Mutations in a nanobody designed against an HNH nuclease domain-containing protein

Target, an HNH nuclease domain-containing protein from a marine sediment metagenome: MLSLNSLSLDYMWENVSRGDPDECWEWLGERHKSGHGRLKAVNHAGKEIYLSAHRVIWGLVNGREGIKRKTLHHECENPPCCNLRHLQPMTKAAHVDLHRPKEGDNE

Starting nanobody, numbered sequentially along the chain: QVQLQESGGGLVQAGGSLRLSCAASGSILIIVYAGWYRQAPGKQRELLASILGETATSYADSVKDRFTISRDNAKNTVYLQINSLKPEDTAVYYCNSLQRDSRGRYYAYWGQGTQVTVSS

Predicted starting complex, target first:
């Protein structure tokens, strides 16, 4: 179990299948039912939480401001992919236009 | 238009060292990933080392103790220090990178390669 304070780009990168920059880089750990990569962490209050692997990597590299209140869309349509080139921040309204309306998530 | 240019290759005796450079000339984009690869005649291209962000490095087992990837953001350049060279390291060495523009768009670039030849 990884604490949020121990979350590092080194840890995340070791858990990603590495390849050419135009290939998918798949999360090697646990996957959500949707196929997205996820990891379990413990917050500062000792509570277990789940994090989206691609969002964590994006935030560690780019900062979180660009994806705050936004969906991080997989242009490759491969949910476990963590290749930053295959990800695009988009508003929830724009993301809904790409897909059928669905039950709201807590993202 | 961004161009990646490798340099620092050449002929070196076994046991020697070279420092390969990969410069992103003409670019105002931010390098967020770089990888170094090599390809010897008749062999598949092999990923040797990568760096994600500023510090997250990874190495192939075959080169882990001899090669070091690093970057210099002021020069927009990525380096591969290759030490204790063996004849088996003879190959064309390539760099690539993912670079981000101010709008968060990512672009992939490959260099043309630099020859490293290690004599016994």
């Amino acid at each position: 179990m990884l604490s949020l304070n121990s979350l590092s780009l080194d840890y995340m990168w070791e858990n990603v299948s590495r390849g050419d920059p135009d290939e998918c880089w798949e999360w090697l750990g646990e996957r959500h039912k949707s196929g997205h990569g996820r990891l379990k962490a413990v917050n500062h209050a000792g509570k277990e939480i789940y994090l989206s692997a691609h969002r964590v990597i994006w935030g560690l590299v780019n900062g979180r401001e660009g994806i705050k209140r936004k969906t991080l869309h997989h242009e490759c349509e491969n949910p476990p992919c963590c290749n930053l080139r295959h990800l695009q921040p988009m508003t929830k309204a724009a993301h809904v236009d790409l897909h059928r309306p669905k039950e709201g998530d807590n993202e | 238009q961004v161009q990646l240019q490798e340099s620092g290759g050449g002929l070196v005796q076994a046991g020697g060292s070279l420092r390969l450079s990969c410069a992103a000339s003409g670019s105002i984009l931010i390098i967020v990933y770089a990888g170094w690869y090599r390809q010897a005649p008749g062999k598949q291209r092999e990923l040797l080392a990568s760096i994600l962000g500023e510090t997250a490095t990874s190495y192939a087992d075959s080169v882990k103790d001899r090669f070091t990837i690093s970057r210099d953001n002021a020069k927009n350049t990525v380096y591969l220090q290759i030490n204790s060279l063996k004849p088996e390291d003879t190959a064309v060495y390539y760099c690539n990178s993912l670079q981000r523009d101010s709008r968060g768009r990512y672009y992939a670039y490959w260099g043309q390669g630099t020859q490293v030849t290690v004599s016994s």

All structures and binding effects described here were predicted by computation, not measured.

Trial 1. L52N/Y106F, applied to the starting design as the template, made the modelled interface much worse. Binder Leu52 in CDR2 had rested against target Leu9, Trp13 and Val61. Binder Tyr106 in CDR3 had contacted target Trp58, Leu84 and Arg85 and hydrogen-bonded to Asn62. The variant could not be placed reliably. A polar amide on a hydrophobic patch, the missing tyrosine hydroxyl, or both could have been responsible.

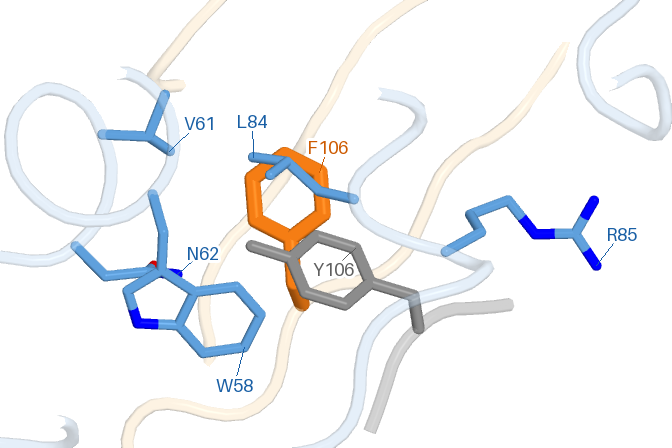
Y106F near target Trp58, Asn62 and Arg85, with the old side chain gray, the new one orange and target residues blue. Each close-up shows one of several predicted models, with close polar atoms joined by dashes; the text follows the consensus of the predictions, so the two can differ.

Trial 2. With G53E, the modelled interface deteriorated sharply. Binder Gly53 in CDR2 had only grazed target Leu9, and the glutamate variant had no dependable pose. That marginal contact explained little, although the loop may need glycine's flexibility or tolerate a charge poorly beside leucine.

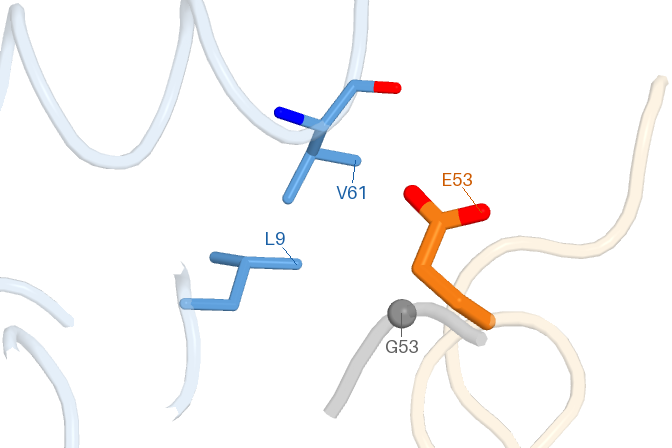
G53E with target Leu9 and Val61.

Trial 3. L52S caused the modelled interface to deteriorate and left the binding mode uncertain. Serine is small and polar, and probably could not cover target Leu9, Trp13 and Val61 as the binder's leucine had.

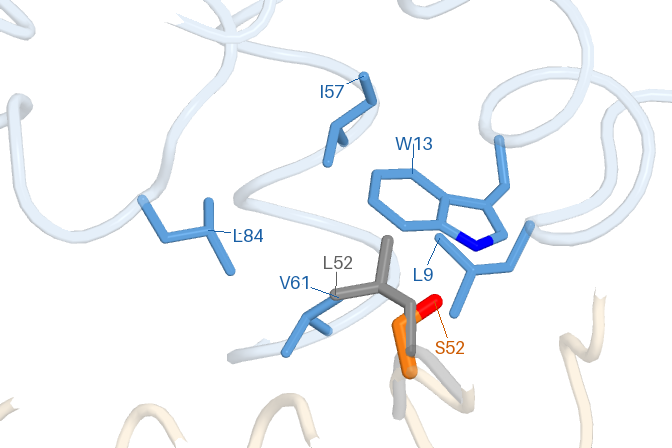
L52S, overlaid on the template's pose, with target Leu9, Trp13 and Val61.

Trial 4. Y33F/G104H improved the modelled interface, and the variant became the template. Binder Phe33 in CDR1 lay against target Trp13 and Trp25, as the tyrosine had. In CDR3, Gly104 had made no persistent contact, whereas His104 reached target Trp58 and Asn62. An imidazole suits such a mix of aromatic and polar neighbours, but neither mutation was tested alone.

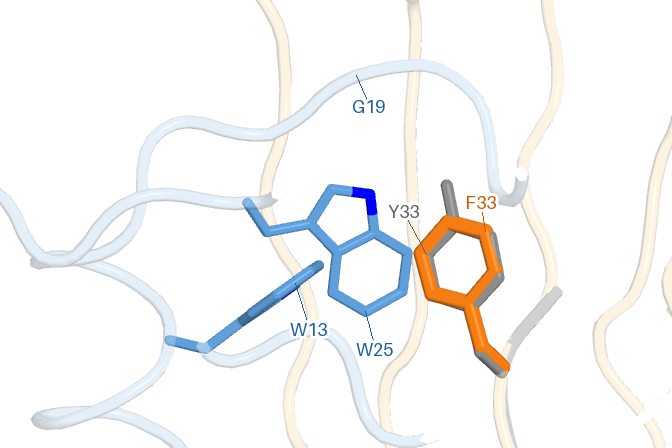
Y33F with target Trp13, Gly19 and Trp25.

Trial 5. A large deterioration of the modelled interface followed L98Y/Y106P, and no trustworthy pose emerged. Binder Leu98 in CDR3 had leaned on target Arg85, where tyrosine may have been too bulky. Proline at binder position 106 removed both the aromatic ring and the hydroxyl, and would also constrain the backbone.

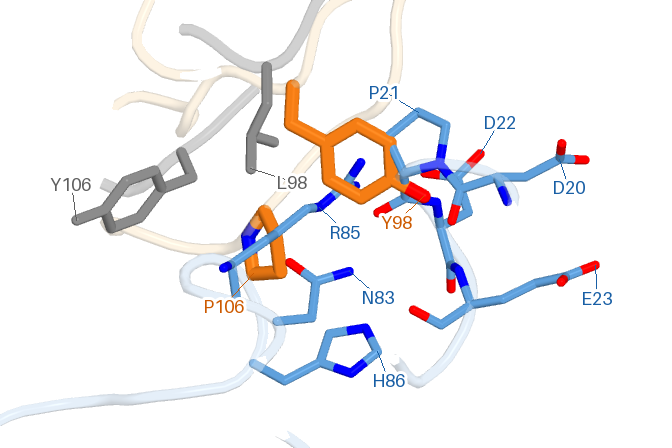
L98Y/Y106P, overlaid on the template's pose, with target residues including Pro21, Asn83 and Arg85.

Trial 6. Under Y106W, the modelled interface deteriorated markedly. Binder Trp106 still contacted target Trp58, Leu84 and Arg85, but exchanged the hydrogen bond to Asn62 for bonds to the backbone of Leu84 and Leu87. Binder His104 left target Asn62 and met Pro89, while binder Ala108 and Trp110 lost contact with target Pro21 and Asp20, respectively. The larger ring apparently shifted its neighbours, at a cost the new bonds did not repay.

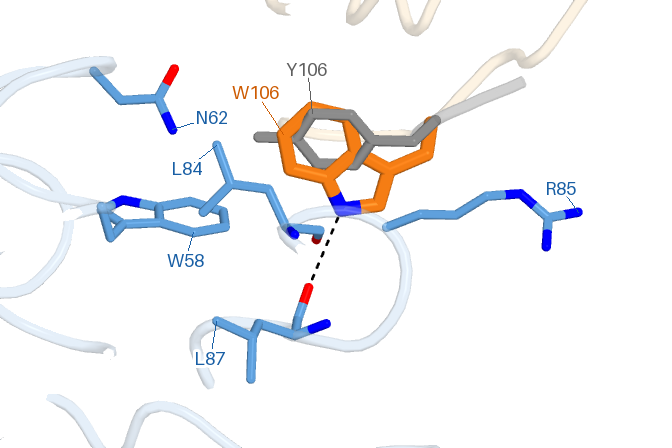
Y106W with target Trp58, Asn62, Leu84, Arg85 and Leu87.

Trial 7. F33I/Y106D left the modelled interface far poorer, with the nanobody's position unresolved. The binder gave up the ring facing target Trp13 and Trp25 as well as the one facing Trp58, Leu84 and Arg85. Aspartate could in principle pair with that arginine, but offers little surface to its hydrophobic neighbours.

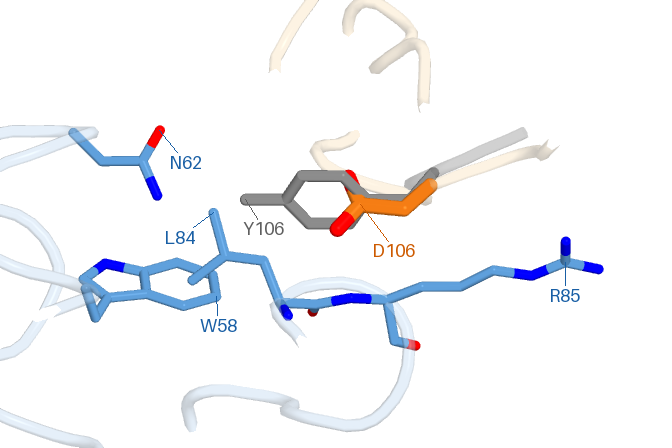
Y106D, overlaid on the template's pose, with target Trp58, Asn62, Leu84 and Arg85.

Trial 8. The modelled interface deteriorated greatly with N96H/Y106E, and again no reliable complex was obtained. Binder Asn96, at the base of CDR3, had touched target Pro21, where histidine may have lacked room. Glutamate at binder position 106 reaches farther than aspartate, but likewise replaced a broad ring with a charge.

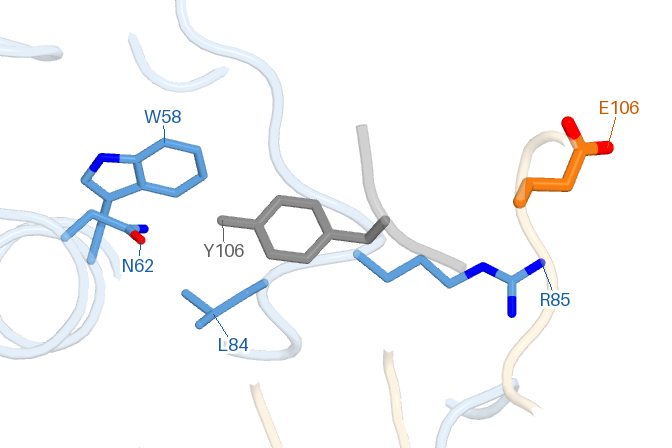
Y106E, overlaid on the template's pose, with target Trp58, Asn62, Leu84 and Arg85.

Trial 9. F33W/L98Y produced a steep deterioration in the modelled interface. Both mutations enlarged binder side chains that already met the target, Phe33 at Trp13 and Trp25, and Leu98 at Arg85. Crowding was a plausible cause, although the pose was too uncertain to show it.

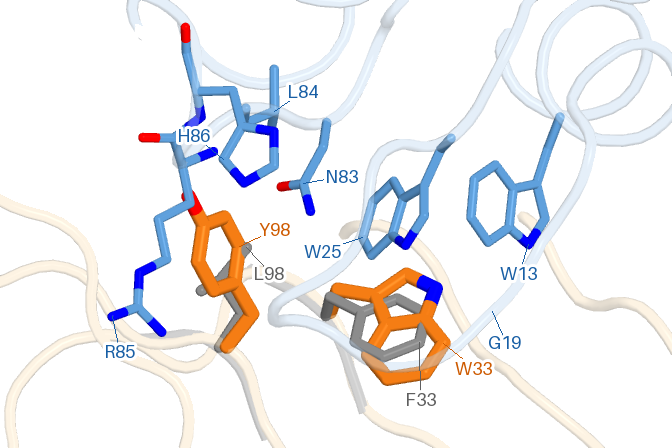
F33W/L98Y, overlaid on the template's pose, with target residues including Trp13, Trp25 and Arg85.

Trial 10. After S50R/S58N, the modelled interface was much worse and the docking ambiguous. In CDR2, binder Ser50 had hydrogen-bonded to target Trp13, and binder Ser58 had both touched and hydrogen-bonded to target Arg18. The replacements may have been too long to preserve these bonds, and the new arginine may have been repelled by target Arg18.

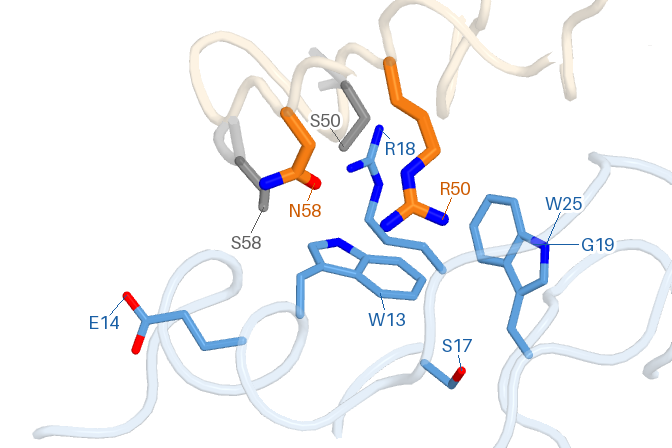
S50R/S58N with target residues including Trp13, Glu14 and Arg18.

Trial 11. L52F/Y106H degraded the modelled interface severely, leaving no credible pose. Phenylalanine kept binder position 52 hydrophobic, but its rigid ring may have fitted poorly among target Leu9, Trp13 and Val61. Histidine at binder position 106 is shorter than tyrosine and may not have reached target Asn62.

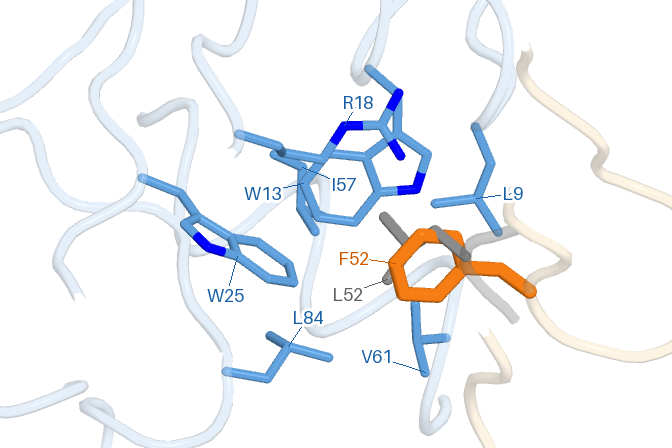
L52F with target residues including Leu9, Trp13 and Val61.

Trial 12. With A56L/Y106F, the modelled interface deteriorated substantially, and the binder could not be positioned with confidence. Binder Ala56 in CDR2 had sat against target Leu9, Asp10 and Trp13, perhaps too closely to admit leucine. As in trial 1, phenylalanine removed the binder's hydroxyl partner for target Asn62, but its own effect was not isolated.

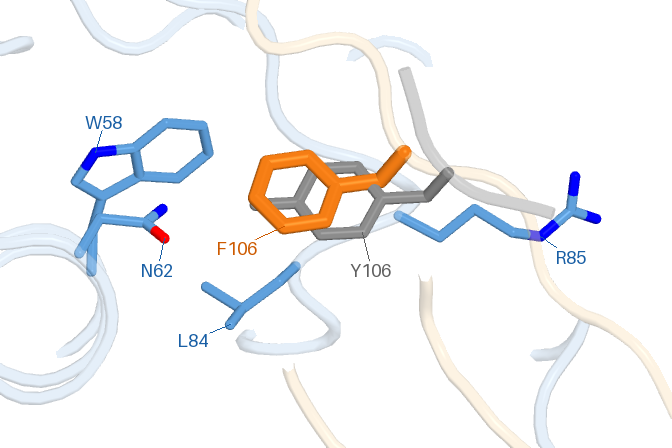
Y106F with target Trp58, Asn62, Leu84 and Arg85.

Trial 13. F33I/R100N made the modelled interface considerably worse and yielded no settled pose. Binder Arg100 in CDR3 had hydrogen-bonded to target Asn62, which the shorter asparagine might not reach. Isoleucine at binder position 33 also lacked a flat face for target Trp13 and Trp25.

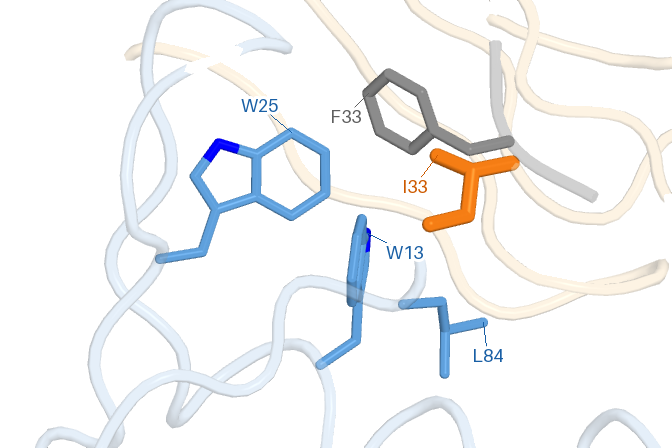
F33I with target Trp13, Trp25 and Leu84.

Trial 14. The modelled interface deteriorated with F33Y/H104Q. The restored binder Tyr33 contacted the same target tryptophans, Trp13 and Trp25, while binder Gln104 kept target Trp58 but lost Asn62. This agreed with trial 4 in favoring the Phe33 and His104 pair, again without separating their effects.

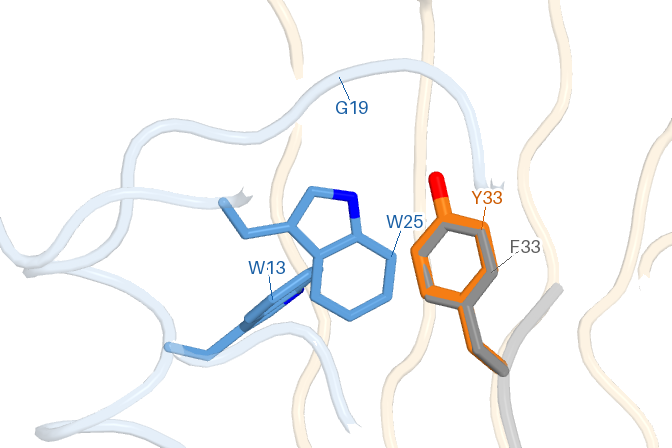
F33Y with target Trp13, Gly19 and Trp25.

Trial 15. G53N/Y106W brought a large deterioration of the modelled interface, with no dependable placement. Tryptophan at binder position 106 had already been costly alone, so the effect of replacing binder Gly53, on the fringe of target Leu9, remained unclear.

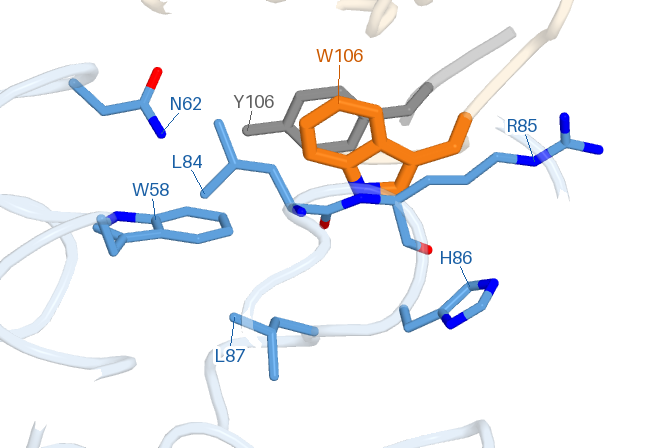
Y106W, overlaid on the template's pose, with target residues including Trp58, Asn62 and Leu87.

Trial 16. With I28D/T57K, the modelled interface improved, and both mutations entered the template. Binder position 28 in CDR1 made no lasting contact before or after. In CDR2, Thr57 had brushed target Asp10, Trp13 and Glu14, and Lys57 brushed only Asp10 and Trp13. Elsewhere, binder Phe33, Tyr37 and Leu98 gained contacts with target Pro21, Asp20 and Trp25, respectively, while binder Ala56 lost target Asp10 and binder Ala108 lost target Pro21. The mutated residues' own contacts did not explain the gain, which may have reflected a small reseating of the binder.

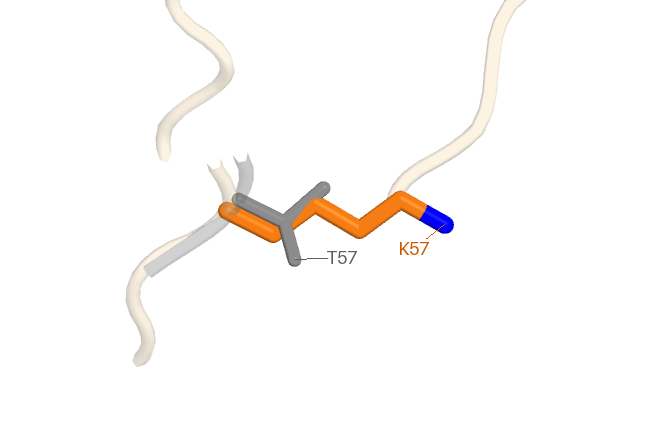
T57K, with no target residue close enough to be drawn.

Trial 17. N96S improved the modelled interface and was carried forward. Binder Ser96 touched target Pro21, as asparagine had. Binder Ala56 and Ala108 recovered their contacts with target Asp10 and Pro21, and binder Ser50 now nestled against target Trp13. Binder Leu98 and Trp110 lost target Trp25 and Asp22, respectively. The smaller side chain may have let the binder settle more snugly around the target's proline-bearing loop.

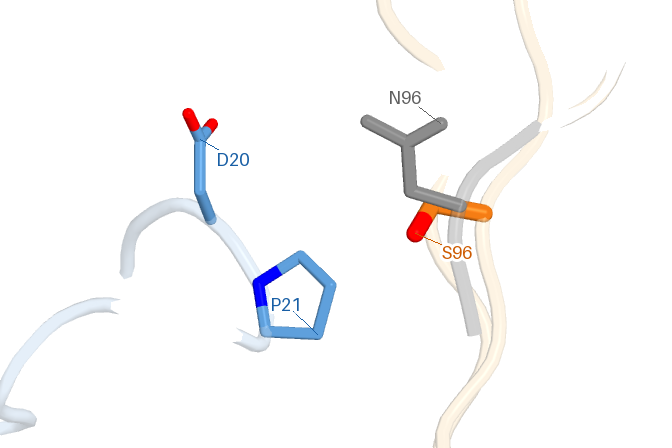
N96S with target Asp20 and Pro21.

The best design carried I28D/Y33F/T57K/N96S/G104H. Its modelled interface was confidently predicted and much improved over the start.

Final nanobody: QVQLQESGGGLVQAGGSLRLSCAASGSDLIIVFAGWYRQAPGKQRELLASILGETAKSYADSVKDRFTISRDNAKNTVYLQINSLKPEDTAVYYCSSLQRDSRHRYYAYWGQGTQVTVSS

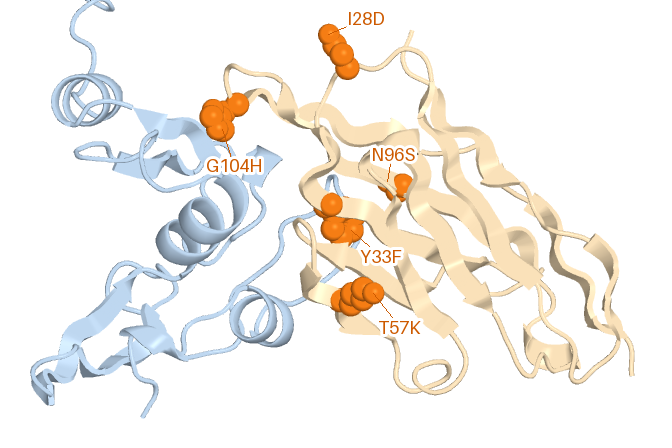
The final complex, with the target pale blue, the binder pale orange and side chains that differ from the start as orange spheres.

The predictions favored a binder that covered three neighbouring parts of this target. At the hydrophobic patch of target Leu9, Trp13, Trp25 and Val61, they favored a phenyl ring at binder position 33, leucine at 52 and small residues at 50, 53 and 56. Along the target loop from Arg18 to Pro21, they favored serine at binder position 96. Binder Ser58 and framework Tyr37 supplied hydrogen bonds there, framework Arg45 formed a salt bridge with target Asp20, and framework Trp110 rested on the loop, although these framework residues were never varied. At target Trp58, Asn62, Leu84 and Arg85, the favored arrangement was binder Tyr106, with both a ring and a hydrogen-bonding hydroxyl, supported by Leu98, Arg100 and His104.

The predictions argued most directly against serine at binder position 52, glutamate at 53 and tryptophan at 106, each tested alone. Every other replacement of Tyr106 also fared badly, as did added bulk at 50, 56, 96 or 98 and isoleucine or tryptophan at 33, but only alongside a second mutation. Overall, the predictions favored keeping the central contacts and making modest changes around them.